# Sculpting a nanobody against a DUF4129 domain protein

The target is a DUF4129 domain-containing protein from the archaeon Methanoculleus, or possibly one domain of it. The site is a patch of helices and adjoining loops that mixes charged and hydrophobic side chains.

Target sequence: MEEREIPPVEIGDLPPREAATLLFRALRARLGIPETKTPRNCARIAPDHAAFFERYELIRYAGEVPTEEELQWMKKEARGDEHAA

Starting nanobody: QVQLQESGGGLVQAGGSLRLSCAASGGTSSIEAMGWFRQAPGKEREFVAASRWSGPTTYYADSVRGRFTISRDNAKNTVYLEMNSLKPEDTAVYYCAAILKDDESMTDYGGYHFWGQGTQVTVSS

Predicted starting complex, target first:
Amino acid sequence: MEEREIPPVEIGDLPPREAATLLFRALRARLGIPETKTPRNCARIAPDHAAFFERYELIRYAGEVPTEEELQWMKKEARGDEHAA
Amino acid sequence: QVQLQESGGGLVQAGGSLRLSCAASGGTSSIEAMGWFRQAPGKEREFVAASRWSGPTTYYADSVRGRFTISRDNAKNTVYLEMNSLKPEDTAVYYCAAILKDDESMTDYGGYHFWGQGTQVTVSS
């Protein structure tokens, strides 16, 4: 009965900033970027994802709360399925 | 462990100016950013301004943009908030806060885990 497809990591009802942190960690890990790198470093290392890391920077340093729409695109980018939609 | 000490608060008339300072000590080589939050009675603590500890990047809440300026002196481990054109609505306790490089966890205020005791700013009409 078990489906072969594993459900994606869910950010569910997490507080928005905590959700953003999980997505940041997931993207950094998928790209193979060391955990010692700051969001600014990550944007320089992976310029194809700079918008993600720059948005996370505002959430971390400027007290911003990501919108639900922003969390949706951050989730897609962290999973690497930007073309699936 | 980073310790933060605010100074420069006080009573000022509307239209006036104040300059707040926040000196950091202990563990200062780990600072990634420093900023200011404020809390008026009966309100939630809110972001005011922040500076990355390296490079020119700064952040401002919309309510203070153009009136407040954040700056820093890395040699003194100090961040400043220059407040101009003050309004009674700016009356609050102002808190200095810091983000350290090695802590990615979040609070209700972003990455700011370390806080000063606060300094009162009162703007009379």

Residues are numbered sequentially along each chain, not by an antibody scheme. Every structure and outcome here is a computer prediction, not a measurement. Each step swaps residues in the current lead, the best nanobody so far, and is compared with it.

## Step 1: threonine in place of Glu104

Q: How does a short, neutral side chain fare here in CDR3?

A: Predicted binding is much weaker. Glu104 forms salt bridges with the target's Arg25 and Arg28 and a backbone hydrogen bond to Arg60. Threonine lacks the charge and reach for those bridges, which may be why no reliable pose emerges.

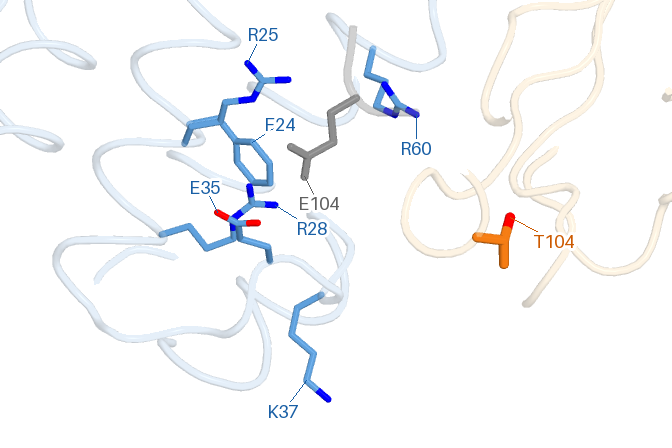
Threonine (orange) in place of Glu104 (gray), overlaid on the earlier pose near target Arg25, Arg28 and Arg60 (blue). Dashes in these pictures mark polar contacts in a single prediction; a bond that most other predictions lack is treated as absent in the text.

## Step 2: tyrosine in place of Glu104

Q: What about an aromatic ring at the same position?

A: This variant is predicted to bind far worse. Tyrosine also gives up the salt bridges, apparently without compensation, and the pose is uncertain.

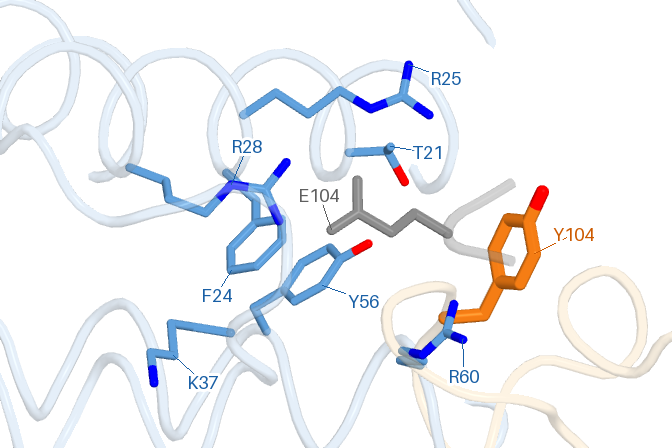
Tyrosine in place of Glu104, overlaid on the earlier pose near target Phe24, Arg25 and Arg28.

## Step 3: alanine in place of Ile99

Q: What does trimming this CDR3 side chain do?

A: It is predicted to destabilize the complex severely. Ile99 rests against the target's Arg60 and Tyr61. Alanine's methyl group probably leaves a gap, though there is no dependable pose to check.

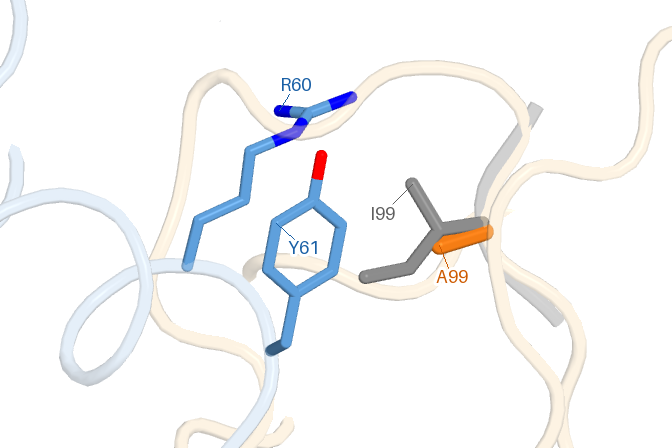
Alanine in place of Ile99, overlaid on the earlier pose beside target Arg60 and Tyr61.

## Step 4: arginine in place of Gly55, histidine in place of Tyr59

Q: How does CDR2 take these swaps?

A: They are predicted to impair binding badly. Gly55 has no lasting target contact, whereas Tyr59 hydrogen-bonds to the target's Glu57 and lies against Leu58, Tyr61 and Ala62. Losing tyrosine is a plausible cause, but the swaps come together and the new pose is unresolved.

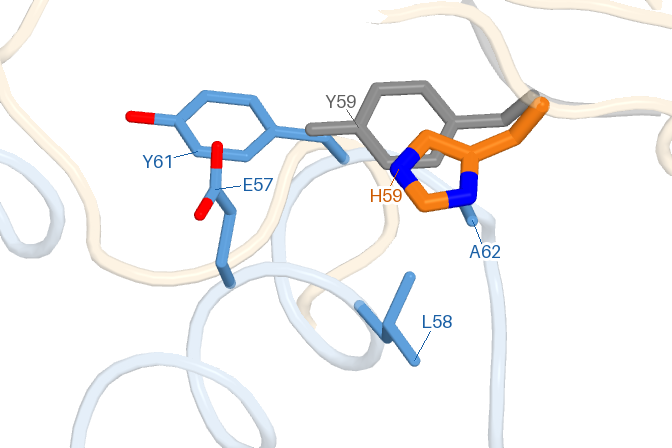
Histidine in place of Tyr59, overlaid on the earlier pose near target Glu57, Leu58, Tyr61 and Ala62.

## Step 5: asparagine in place of Tyr112

Q: How does a small amide compare late in CDR3?

A: It is predicted to bind worse. Tyr112 packs against the target's Tyr61 and hydrogen-bonds to its backbone. Asparagine is probably too short to do both, and no clear pose results.

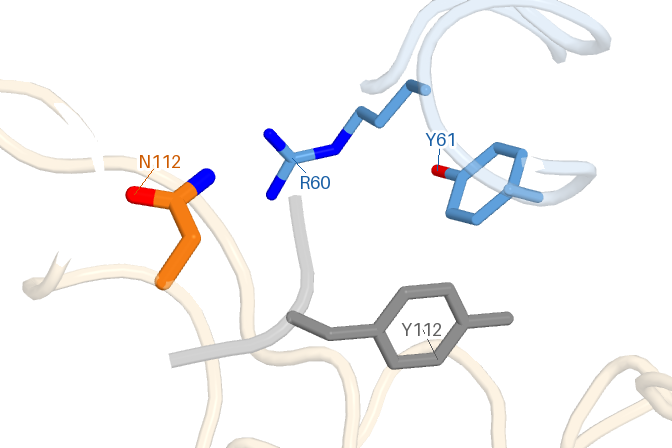
Asparagine in place of Tyr112, overlaid on the earlier pose beside target Arg60 and Tyr61.

## Step 6: tryptophan in place of Leu100, arginine in place of Ser105

Q: What happens with bulkier residues in CDR3?

A: The pair is predicted to be highly damaging. Leu100 makes a backbone hydrogen bond to the target's Arg60, and Ser105 grazes Arg25 and Arg60. Crowding or charge repulsion could be responsible, but the pose is uncertain and neither swap is tested alone.

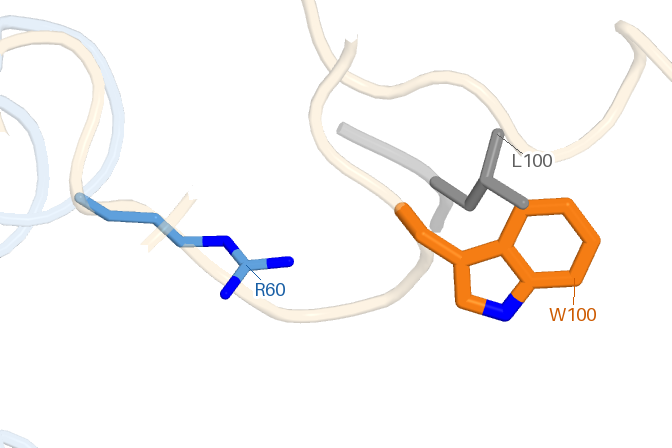
Tryptophan in place of Leu100, overlaid on the earlier pose beside target Arg60.

## Step 7: proline in place of Asp108

Q: How does CDR3 respond to a more rigid residue?

A: Predicted binding is much stronger, and this becomes the current lead. Both residues make a backbone hydrogen bond to the target's Arg17, so that contact does not explain the gain. Proline may hold the loop in a favorable shape.

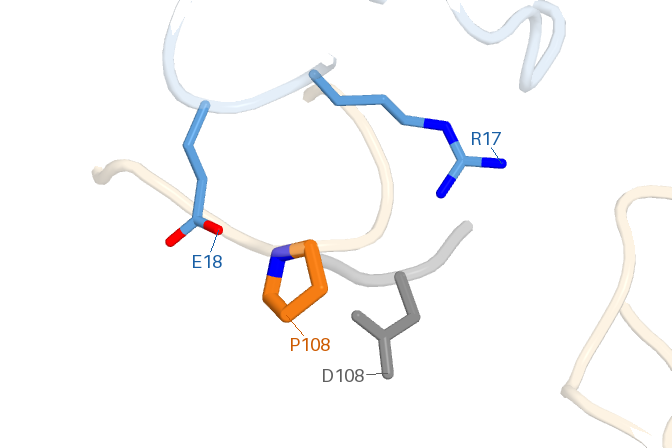
Proline in place of Asp108, beside target Arg17 and Glu18.

## Step 8: histidine in place of Arg52

Q: What does a shorter, mostly neutral residue do here in CDR2?

A: The swap is predicted to be tolerated, with no real change, so the current lead stays. Histidine keeps the packing against the target's Tyr61. It loses a salt bridge with Glu57 but also removes a positive charge near Arg40, and these effects may cancel.

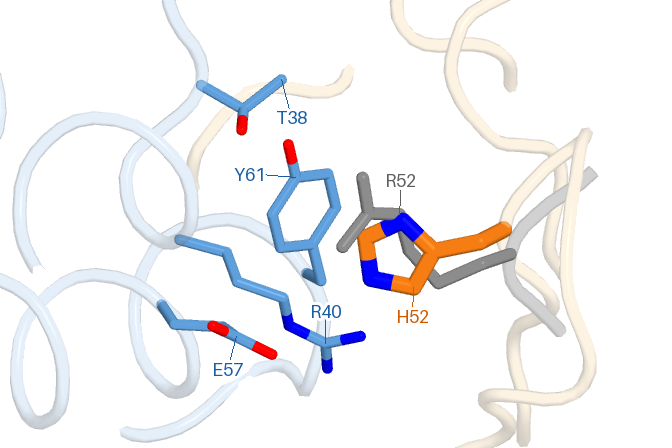
Histidine in place of Arg52, near target Arg40, Glu57 and Tyr61.

## Step 9: threonine in place of Tyr59

Q: What comes of keeping a hydroxyl but dropping this CDR2 ring?

A: The variant is predicted to bind much worse, and its pose is unreliable. Threonine probably cannot reach the target's Glu57 or cover Leu58, Tyr61 and Ala62 as tyrosine does.

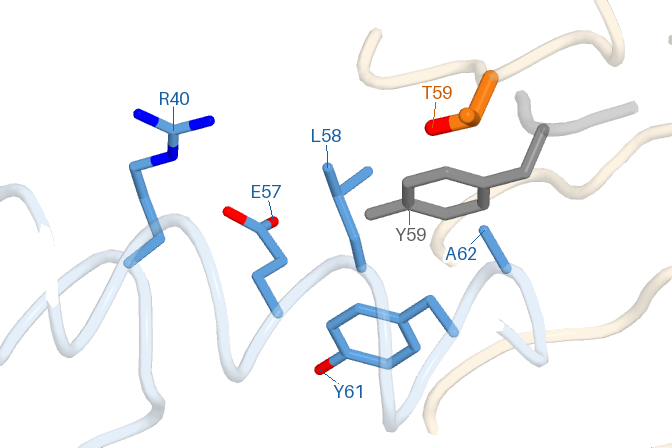
Threonine in place of Tyr59, near target Glu57, Leu58, Tyr61 and Ala62.

## Step 10: leucine in place of Tyr112

Q: How does a purely hydrophobic side chain fare at this CDR3 position?

A: It is predicted to destabilize the complex markedly. The pose shifts, and leucine meets the target's Thr21 instead of Tyr61. The nanobody's Pro108 and Gly111 lose their backbone hydrogen bonds to target Arg17 and Arg60. New salt bridges from its Asp102 to target Arg28 and Arg60 apparently cannot compensate.

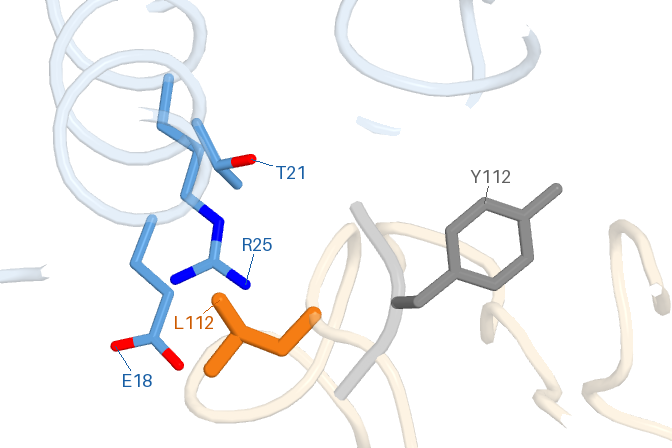
Leucine in place of Tyr112, with the old binder overlaid on the new pose near target Glu18, Thr21 and Arg25.

## Step 11: tryptophan in place of Glu104

Q: What does the largest aromatic side chain do in mid-CDR3?

A: It is predicted to improve binding greatly, giving a new current lead. Glutamate's salt bridge with the target's Arg28 gives way to packing against Phe24, Arg25, Arg28, Thr38, Pro39 and Arg60, plus a hydrogen bond to the Glu35 backbone. The broad indole seems to fit where tyrosine did not, although tyrosine was tried before Pro108 arrived.

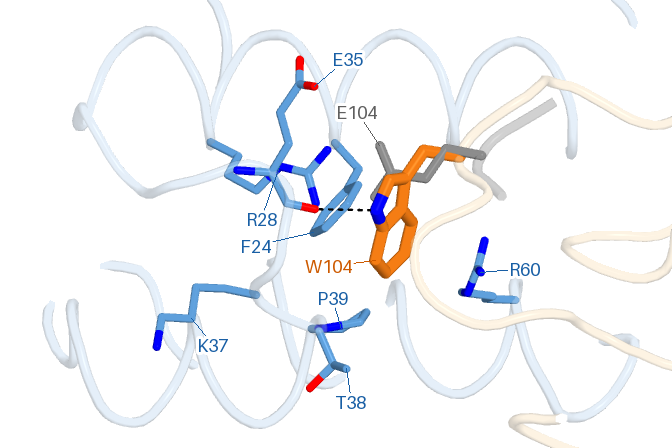
Tryptophan in place of Glu104, among target Phe24, Arg28, Glu35, Pro39 and Arg60.

## Step 12: leucine in place of Trp104

Q: How does a smaller hydrophobic residue compare?

A: Predicted binding is far weaker. Of tryptophan's contacts, leucine retains only the target's Phe24, though the nanobody's Met106 now touches target Leu22. Hydrophobicity alone seems insufficient.

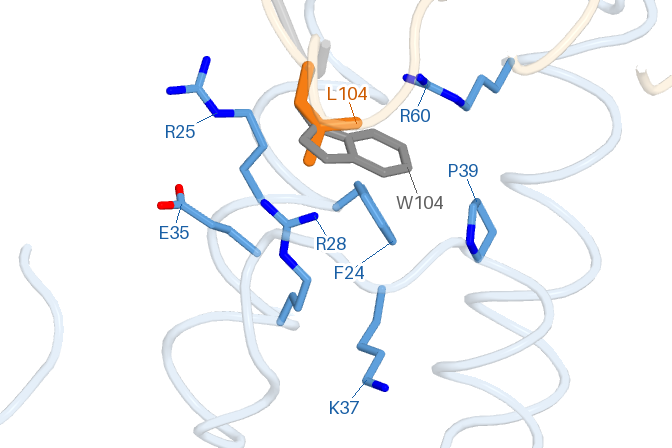
Leucine in place of Trp104, near target Phe24, Arg28, Glu35 and Pro39.

## Step 13: glutamate in place of both Trp104 and Met106

Q: What do these acidic swaps do in CDR3?

A: Together they are predicted to be very damaging. Glu104 forms salt bridges with the target's Arg25 and Arg28, but loses most of tryptophan's packing and sits near the like-charged Glu35. Glu106 only brushes target Arg25, where methionine packed against Glu18 and Thr21. Either swap could contribute.

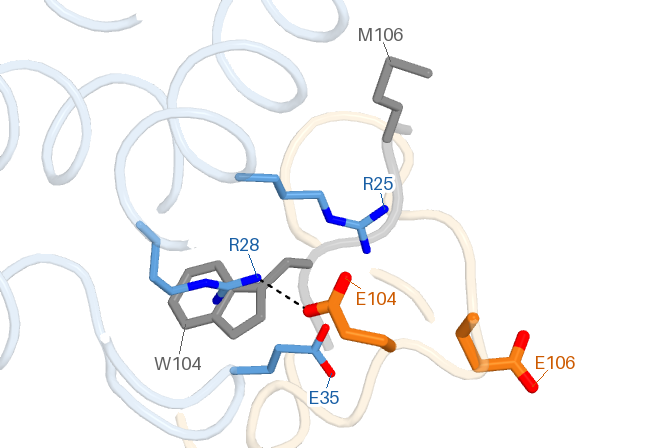
Glutamate in place of Trp104 and Met106, with the old binder overlaid on the new pose near target Arg25, Arg28 and Glu35.

## Step 14: leucine in place of Arg52, tyrosine in place of Thr107

Q: How do these CDR2 and CDR3 swaps fare together?

A: They are predicted to be advantageous, and both enter the current lead. Leucine still packs against the target's Tyr61, shedding the Glu57 salt bridge and the like charge near Arg40. Tyr107 only skims target Glu18, much as threonine did. These contacts offer no clear explanation, and neither swap can take sole credit.

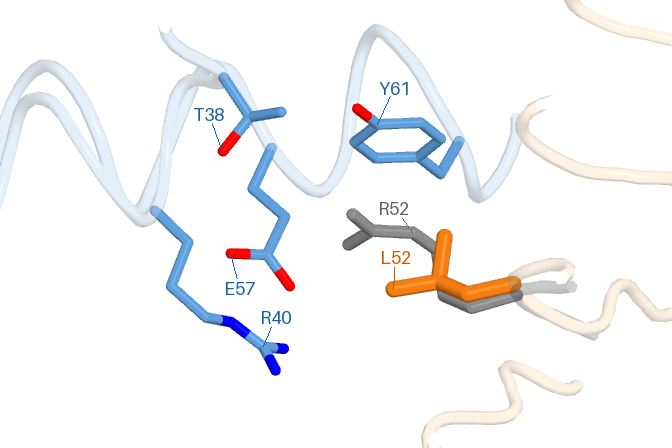
Leucine in place of Arg52, near target Arg40, Glu57 and Tyr61.

## Step 15: aspartate in place of Glu32, threonine in place of Leu52

Q: What follows from shortening side chains in CDR1 and CDR2?

A: Predicted binding is essentially unchanged, and the current lead stands. Aspartate loses the salt bridge with the target's Arg60 but keeps the hydrogen bond to Tyr61. Both new residues still pack against that tyrosine, which may matter more.

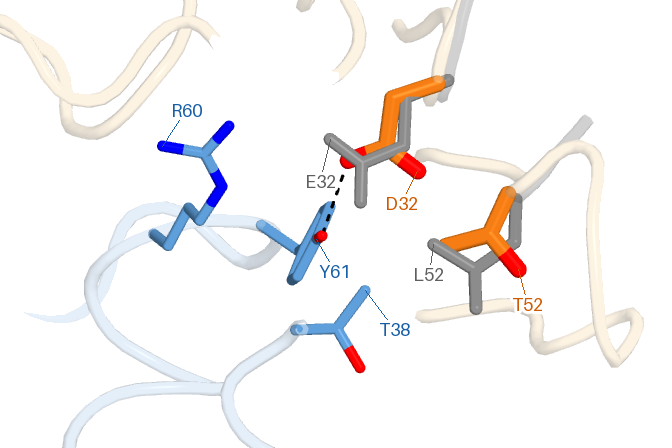
Aspartate in place of Glu32 and threonine in place of Leu52, near target Arg60 and Tyr61.

## Step 16: valine in place of Ala33, alanine in place of Tyr112

Q: What if a CDR1 residue grows while a CDR3 residue shrinks?

A: The combination is predicted to impair binding sharply, leaving no trustworthy pose. Both original residues press against the target's Tyr61. Losing Tyr112 fits the earlier results, but crowding by valine may contribute.

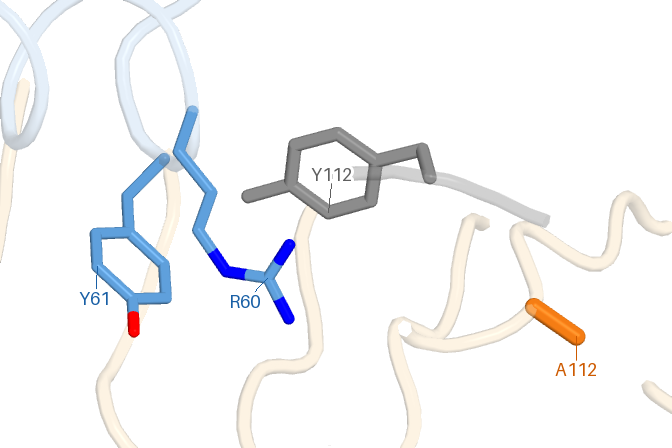
Alanine in place of Tyr112, overlaid on the earlier pose beside target Arg60 and Tyr61.

## The resulting design

The best design comes from step 14 and carries Leu52, Trp104, Tyr107 and Pro108. It is predicted to bind far better than the start, with a confidently modelled interface.

Final nanobody: QVQLQESGGGLVQAGGSLRLSCAASGGTSSIEAMGWFRQAPGKEREFVAASLWSGPTTYYADSVRGRFTISRDNAKNTVYLEMNSLKPEDTAVYYCAAILKDDWSMYPYGGYHFWGQGTQVTVSS

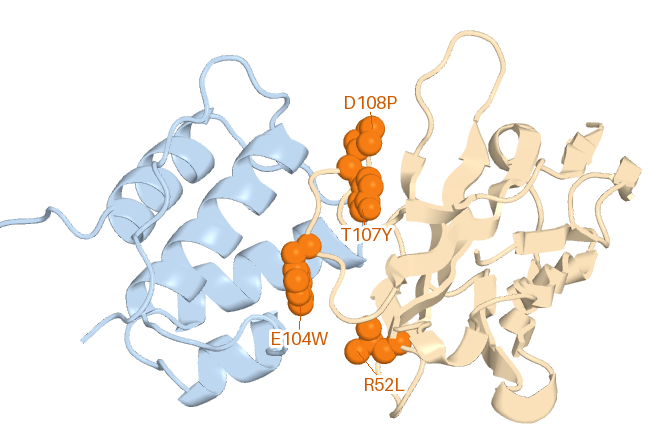
The final complex, with the target pale blue, the nanobody pale orange and changed side chains as orange spheres.

## What this target wants

The predictions favor surrounding the target's Arg60 and Tyr61. That calls for a substantial hydrophobic side chain at nanobody position 99 and tyrosines at 59 and 112, which supply both packing and hydrogen bonds. They also favor tryptophan at 104, against target Phe24 and its neighboring arginines, and proline at 108, beside target Arg17.

Nanobody position 52 accepts varied side chains that touch target Tyr61, and the salt bridges from positions 32 and 52 appear dispensable. The predictions argue against shrinking positions 59, 99, 104 or 112, and against giving up broad packing for charge pairs merely because the site is rich in arginine.